The target is a MoaD/ThiS family protein from Eubacteriales, a small fold whose relatives carry sulfur in cofactor biosynthesis. The sequence may be one domain of a longer protein.

Target sequence: MALIRFLAPFNKITKVDSLQLDVKSIREMAGELVNIFGKEMDVILNKEGELSPGIVILVNRRNAHTLKGADTVLQEDSEVIIVPYIYGG

The site is a mixed surface. Strand residues R5, V56, L58, I81, V83 and P84 form a largely nonpolar floor with one basic residue on it. Around them lie loop residues L7, A8, P53, R61, R62, N63 and Y85 to G88, with H65 and T66 on a short helix.

The binder is a nanobody, numbered here sequentially along its chain rather than by an antibody scheme.

Starting binder sequence: QVKLEESGGGLVQAGGSLRLSCAASGSVDGINLVGWFRQAPGKEREFVADINVAYGDTYYADSVKGRFTIYRDNYKNTVYLQMNSLKPEDTAVYYCNALDVNLDKQYWGQGTQVTVSS

Predicted starting complex, target first:
Amino acid sequence: MALIRFLAPFNKITKVDSLQLDVKSIREMAGELVNIFGKEMDVILNKEGELSPGIVILVNRRNAHTLKGADTVLQEDSEVIIVPYIYGG
Amino acid sequence: QVKLEESGGGLVQAGGSLRLSCAASGSVDGINLVGWFRQAPGKEREFVADINVAYGDTYYADSVKGRFTIYRDNYKNTVYLQMNSLKPEDTAVYYCNALDVNLDKQYWGQGTQVTVSS
Repeated sequence: MALIRFLAPFNKITKVDSLQLDVKSIREMAGELVNIFGKEMDVILNKEGELSPGIVILVNRRNAHTLKGADTVLQEDSEVIIVPYIYGG
Repeated sequence: QVKLEESGGGLVQAGGSLRLSCAASGSVDGINLVGWFRQAPGKEREFVADINVAYGDTYYADSVKGRFTIYRDNYKNTVYLQMNSLKPEDTAVYYCNALDVNLDKQYWGQGTQVTVSS
């Protein structure tokens, strides 16, 4: 199972700092997060189903944008860190 | 705590070049990703480029690919953004961001103004 870590402010939406999921890609992970936590997780993917440029996702400390984006494969021991670049102001 | 200081901004004519610097100080050992963002007046802050300081991987927004280069100097704890072939639409305040994945924290610099005249 992959370990999913939520950095602020995402951890205020999820009300947990981390979660283990049995998912095989970032795309599958994003779908499960919407199912678990609701529409606020829709920010992870854009309308085309690609990683939103406003979200950093680190897979084993590497930026998923430099891997395969939403199609980045997750392994049993993968660590995924979700960091929104959302900035109000 | 980490402190980021941007420098290198200024006024330049279209087609010109600038190099921005982001110097990090303090407890920098947990910093994994350093990036540049920019904000033009009345617009939202947008991603420009980032670099993974452990692995060296770089990523660029489509609007700056081929014109901007992000790189680091490990000895100075400094990340640079080389900006070539500048256009008026590159005019913005440029912000450095550092992500510490061990402490689950982001740090932002105060910004440096880049103005590109036609």

In its modelled pose, CDR1 and CDR3 cover the strands, CDR2 lies over R61 to T66, and framework residues F37 and F47 pack on Y85. Structures and outcomes alike are computed, not measured, so experiments could disagree with any of them. Each step swaps binder residues in the baseline, the best design so far.

The first step is Y55F/D57E, both in CDR2. The pair appears to improve binding to the target, by prediction, and becomes the baseline. Y55 packs on target R61 and R62, and F55 does the same without the hydroxyl. D57 forms a salt bridge with R62 and packs on T66; E57, one carbon longer with the same charge, keeps both. With the contacts unchanged, they don't explain the gain.

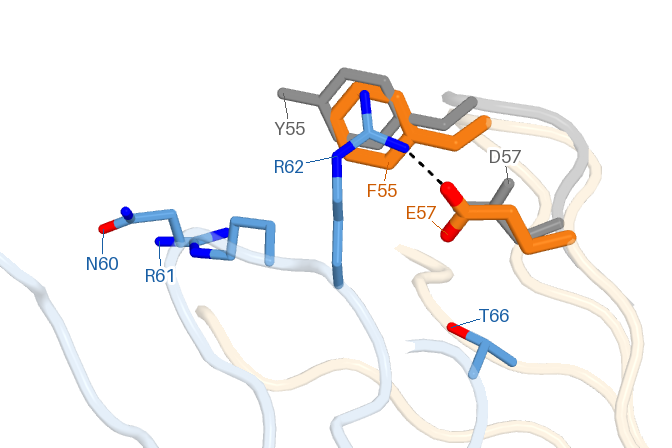
Y55F and D57E beside target residues R61, R62 and T66, with the old side chains gray, the new ones orange and the target blue. The close-ups each come from a single predicted structure, whose polar contacts are dashed; only those that persist from model to model count as bonds in the text.

Next comes D50Q in CDR2 with N102E in CDR3. Summary for D50Q/N102E: a predicted setback, so the baseline stays. Q50 keeps D50's hydrogen bonds to N63 and Y85 but loses the negative charge. E102 turns a hydrogen bond to R61 into a salt bridge, and E57 gains a hydrogen bond to T66. On paper that looks like a fair trade, and the contacts don't show why it falls short.

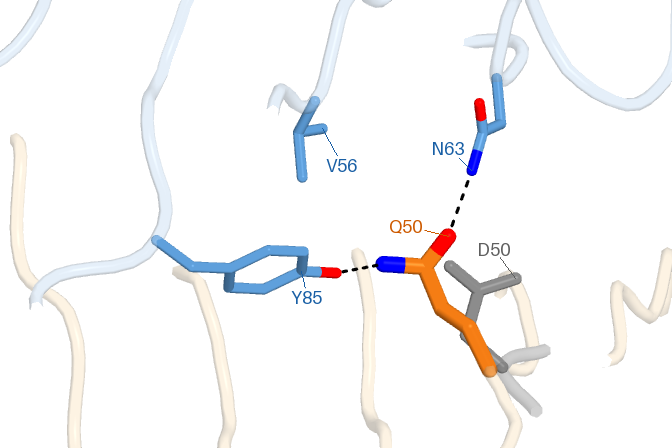
D50Q beside target residues V56, N63 and Y85.

The following step pairs L33T in CDR1 with V101Q in CDR3. Logged against the baseline, L33T/V101Q is predicted far worse and is dropped. L33 packs on V56, while V101 packs on L7, R61 and I81 and makes a backbone hydrogen bond to R5. The variant has no trustworthy modelled pose, so its own contacts can't be read. Both swaps put polar side chains against a mostly nonpolar patch, a likely reason for the loss.

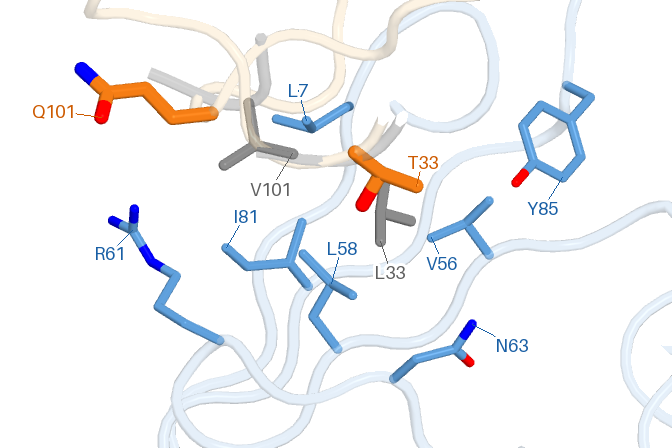
L33T and V101Q laid onto the earlier design's pose, near target residues L7, V56, L58 and I81.

Then E57R in CDR2 is combined with D104E in CDR3. Predicted engagement of the target by the E57R/D104E variant wanes sharply, and the baseline stands. E57 holds R62 through a salt bridge; D104 packs on L7 and hydrogen-bonds to the backbone of A8. The variant's placement is again too uncertain to read. Arginine at 57 would set positive charge against R62, which probably hurts, though D104E may contribute.

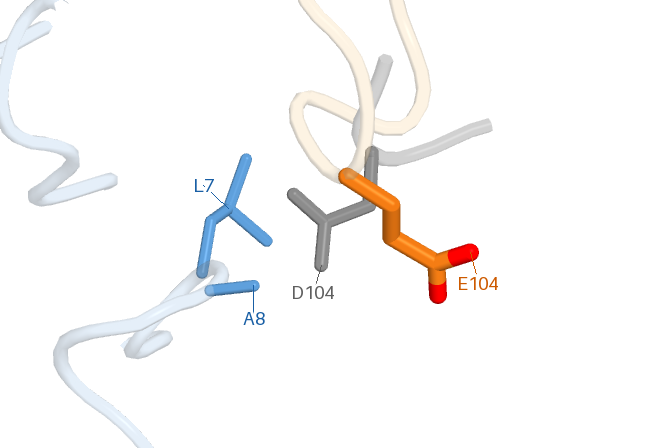
D104E laid onto the earlier design's pose, near target residues L7 and A8.

A54E in CDR2 and N97I in CDR3 come together next. The pair appears to improve binding to the target by a large predicted margin, and it is carried forward. A54 has no steady target contact; E54 packs on R61 and forms a salt bridge with it. I97 packs on Y85, as N97 does. F47 also reaches P53, while V101 loses its contacts with R5 and R61, and N102 its hydrogen bond to R61. The new charge pairing is a plausible source of the gain, but N97I is not separated from it.

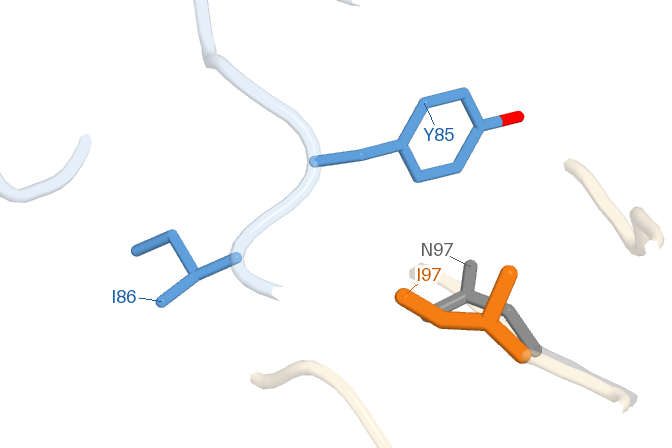
N97I beside target residues Y85 and I86.

Two CDR2 swaps follow, E54Q and E57N. Summary for E54Q/E57N: a large predicted setback, not kept. Q54 only grazes R61, and the salt bridge there is gone. N57 still packs on T66 but loses its hydrogen bond to it, along with the packing and salt bridge to R62. N102 regains a hydrogen bond to R61, while F47 drops P53. Losing two negative charges opposite two arginines likely accounts for much of this.

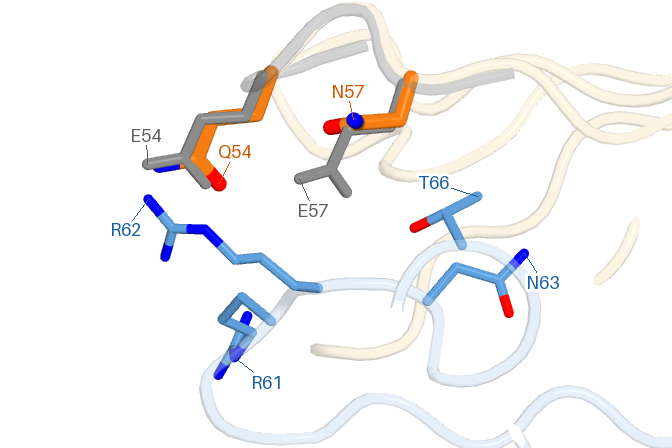
E54Q and E57N beside target residues R61, R62, N63 and T66.

L33I in CDR1 and Y59P in CDR2 are next. In the log, L33I/Y59P reads as predicted worse than the baseline, which remains. L33 packs on V56; I33 makes only light contact with V56, L58, N63 and Y85. Y59 packs on P53 and H65 and hydrogen-bonds to H65. P59 packs on H65 and T66 but has no hydroxyl to keep that bond, a probable part of the cost. Nearby, E57 trades its hydrogen bond to T66 for one to the backbone of N63, and L99 shifts from V83 to Y85.

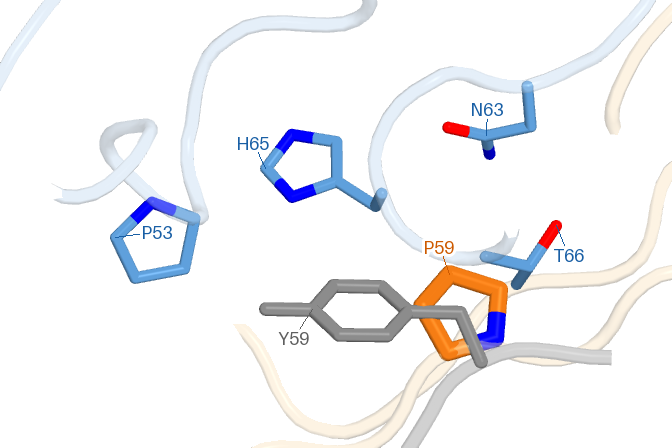
Y59P beside target residues P53, N63, H65 and T66.

The next pair is D50I in CDR2 and V101P in CDR3. Engagement of the target by the D50I/V101P variant is predicted to wane heavily, so the baseline holds. D50 hydrogen-bonds to N63 and Y85 and packs on Y85; V101 packs on L7, L58 and I81. The variant gives no dependable pose. Isoleucine can't form side-chain hydrogen bonds, which may matter, but the two swaps can't be told apart.

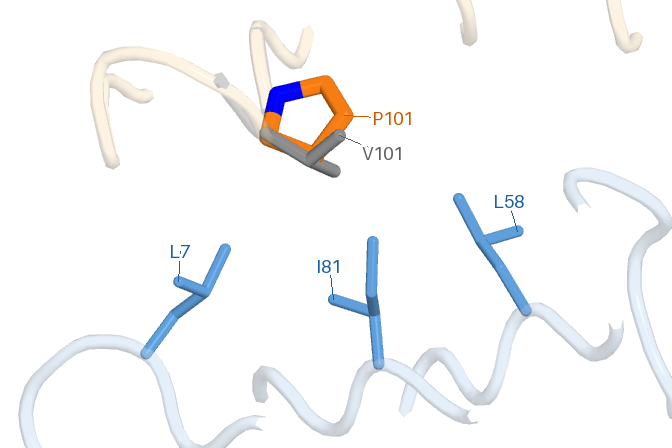
V101P laid onto the earlier design's pose, near target residues L7, L58 and I81.

L33R in CDR1 now joins D104E in CDR3. The pair appears to impair binding to the target severely, by prediction, and is discarded. L33 sits on V56, and D104 on L7 and the backbone of A8. No reliable pose emerges for the variant. A charged arginine is a poor match for V56, which may explain the loss, though D104E is present too.

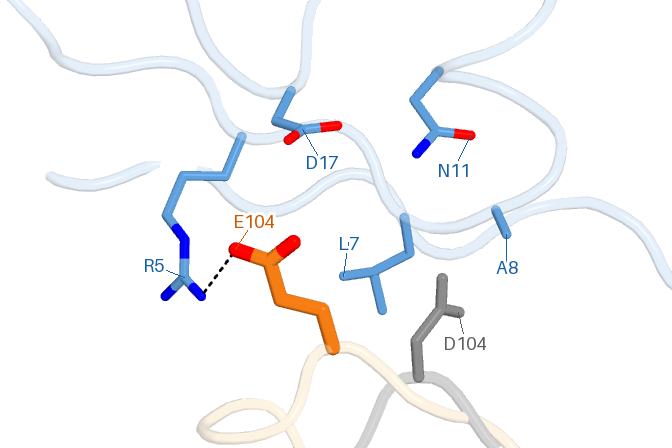
D104E near target residues R5, L7, A8, N11 and D17.

This step swaps E54S in CDR2 and I97L in CDR3. Summary for E54S/I97L: a large predicted setback, and the baseline is unchanged. S54 has no steady target contact, so the packing and salt bridge to R61 disappear. L97 loses I97's packing on Y85. V101 and N102 regain contacts with R61, and V101 its backbone hydrogen bond to R5, but R45 lets go of Y87, and F47 and D50 lose contacts with Y85. The missing charge opposite R61 is a likely factor.

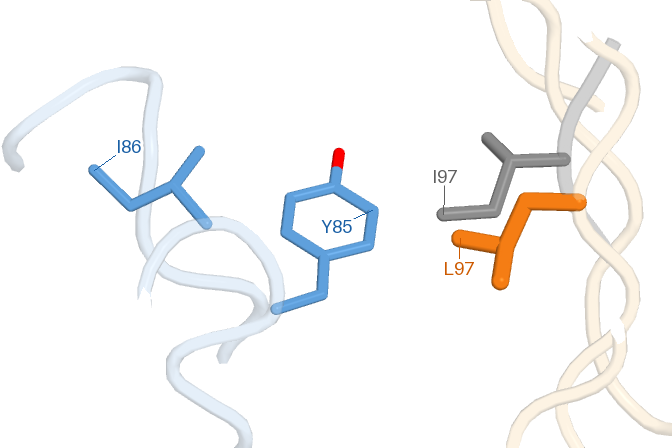
I97L beside target residues Y85 and I86.

L33M in CDR1 is paired with T58A in CDR2. Set against the baseline in the log, L33M/T58A is predicted better and takes over as the baseline. L33 packs on V56, whereas M33 packs on L58 and N63. Residue 58 touches T66 only lightly before and after. D50 loses its hydrogen bond to N63 but keeps Y85. Methionine's long nonpolar side chain suits L58, a tentative reason, since T58A came along.

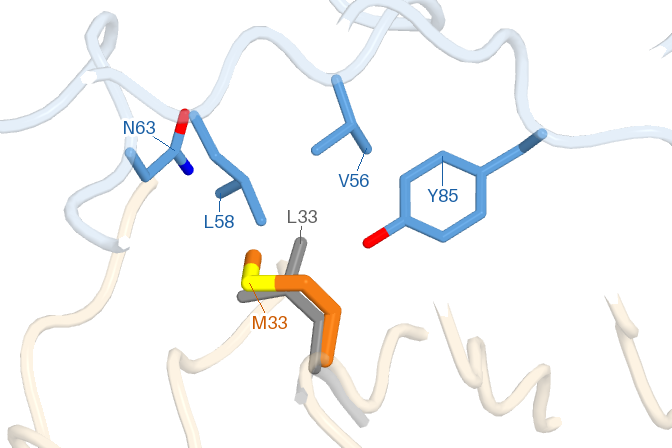
L33M beside target residues V56, L58, N63 and Y85.

Next are D50A and F55T, both in CDR2. Predicted engagement of the target by the D50A/F55T variant wanes greatly, and the swaps are not kept. D50 hydrogen-bonds to Y85 and packs on it; F55 packs on R61 and R62. The variant's pose is not reliable enough to read. Both swaps shorten the side chain, so lost reach is a reasonable guess.

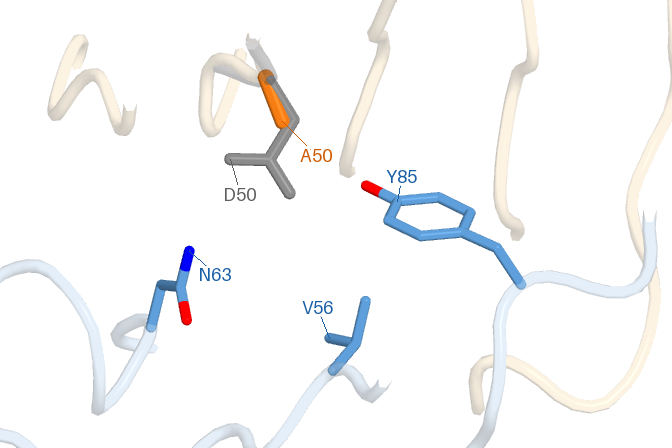
D50A laid onto the earlier design's pose, near target residues V56, N63 and Y85.

Y59K in CDR2 comes with D104E in CDR3. The pair appears to impair binding to the target strongly, by prediction, and the baseline stays. K59 still packs on H65 but loses the hydrogen bond there and the packing on P53. E104 keeps D104's contacts with L7 and A8. Elsewhere, Q106 loses I86 and R45 loses Y87, while F37 gains I86. The loss of tyrosine's contacts probably contributes.

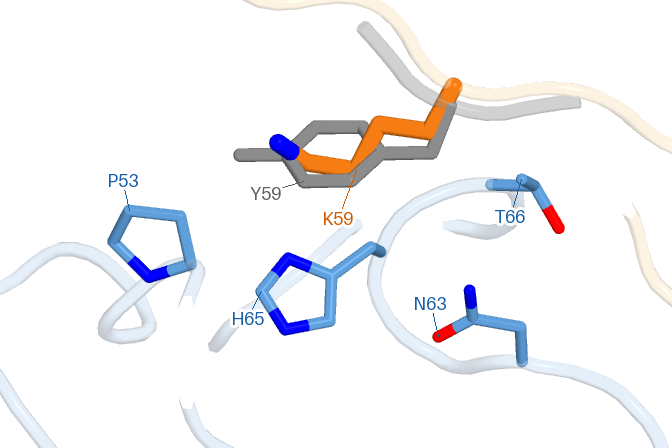
Y59K beside target residues P53, N63, H65 and T66.

N52F and F55V, both in CDR2, follow. Summary for N52F/F55V: a large predicted setback, not carried forward. N52 hydrogen-bonds to the backbone of R61; F52 packs on R61 instead. V55 has no steady contact where F55 packs on R61 and R62. M33 also loses N63, and V101 loses I81. Valine's smaller, non-aromatic side chain may simply offer the arginines too little.

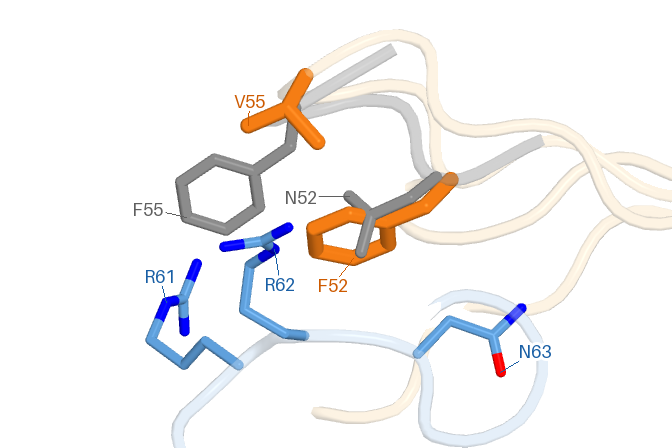
N52F and F55V beside target residues R61, R62 and N63.

Two CDR3 swaps come next, L99M and V101P. The log has L99M/V101P as predicted far worse than the baseline, which stays. M99 keeps L99's packing on V56 and Y85 and adds V83. P101 keeps only L58, losing L7 and I81, and F37 gains Y87. The reduced nonpolar packing at 101 is the likelier weakness.

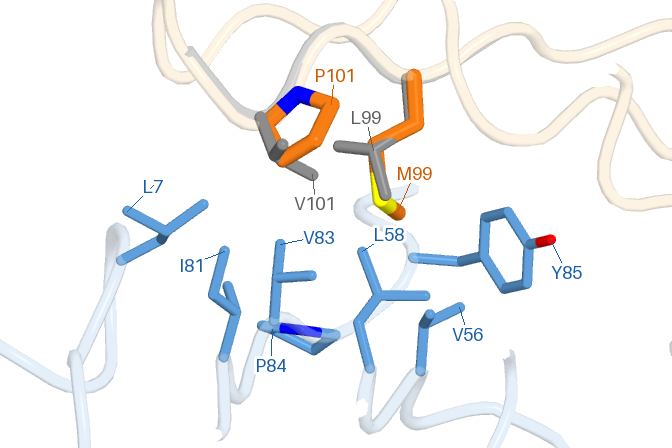
L99M and V101P beside target residues L7, V56, L58, I81, V83 and Y85.

The last step is F55A in CDR2 with V101W in CDR3. Engagement of the target by the F55A/V101W variant is predicted to wane markedly, and the baseline survives. A55 has no steady contact, so the packing on R61 and R62 is gone. W101 stays on L58 and I81 but loses L7. Alanine is probably too small to replace the phenylalanine, though the bulky tryptophan may also cost something.

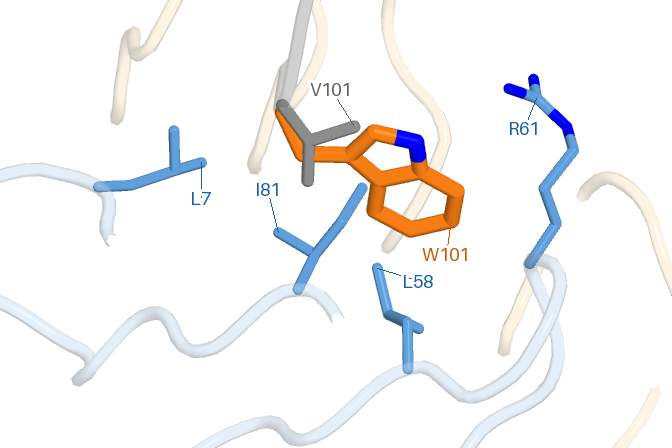
V101W beside target residues L7, L58, R61 and I81.

The best design overall is therefore the one set by L33M/T58A, which also carries Y55F, D57E, A54E and N97I. It is predicted to bind far better than the starting binder.

Final binder sequence: QVKLEESGGGLVQAGGSLRLSCAASGSVDGINMVGWFRQAPGKEREFVADINVEFGEAYYADSVKGRFTIYRDNYKNTVYLQMNSLKPEDTAVYYCIALDVNLDKQYWGQGTQVTVSS

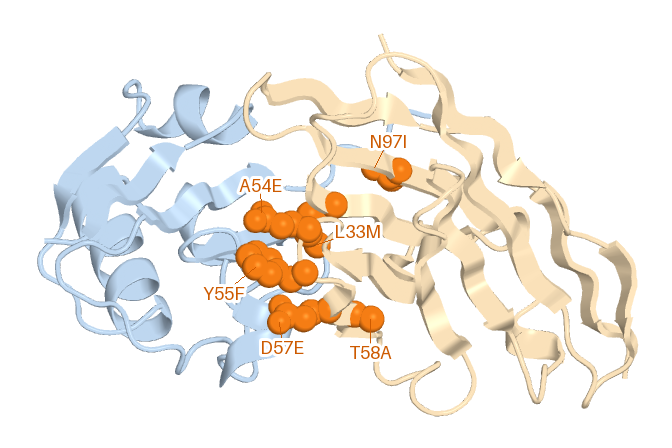
The whole final complex, with the target pale blue, the binder pale orange and the side chains that differ from the start as orange spheres.

What this target wants, as far as the predictions go, is acid in CDR2 opposite its two loop arginines: E54 for R61 and E57 for R62. Neutral replacements at 54, and neutral or basic ones at 57, all come out far worse, though always alongside another swap. More acid is not automatically better, since N102E gains a salt bridge to R61 in a losing pair. Between the two glutamates, the predictions favor an aromatic at 55; threonine, valine and alanine all sit in failing pairs. Y59 is best left alone, for its packing on P53 and H65 and its hydrogen bond to H65.

Over the strands, the predictions favor nonpolar side chains of the right shape. Methionine is the preferred residue at 33, while threonine, isoleucine and arginine appear in losing pairs. V101 suits the pocket of L7, L58 and I81, and glutamine, proline and tryptophan there all accompany large losses. I97 belongs to a winning pair, and leucine there to a losing one. D50 is worth keeping for Y85, as is N52 for the backbone of R61. D104E never appears in a winning pair, but its partners leave its own effect unresolved. The things to avoid are positive charge facing R62, polar or charged residues at 33, and small side chains at 55. Because every step changes two residues, testing these swaps singly is the natural next move.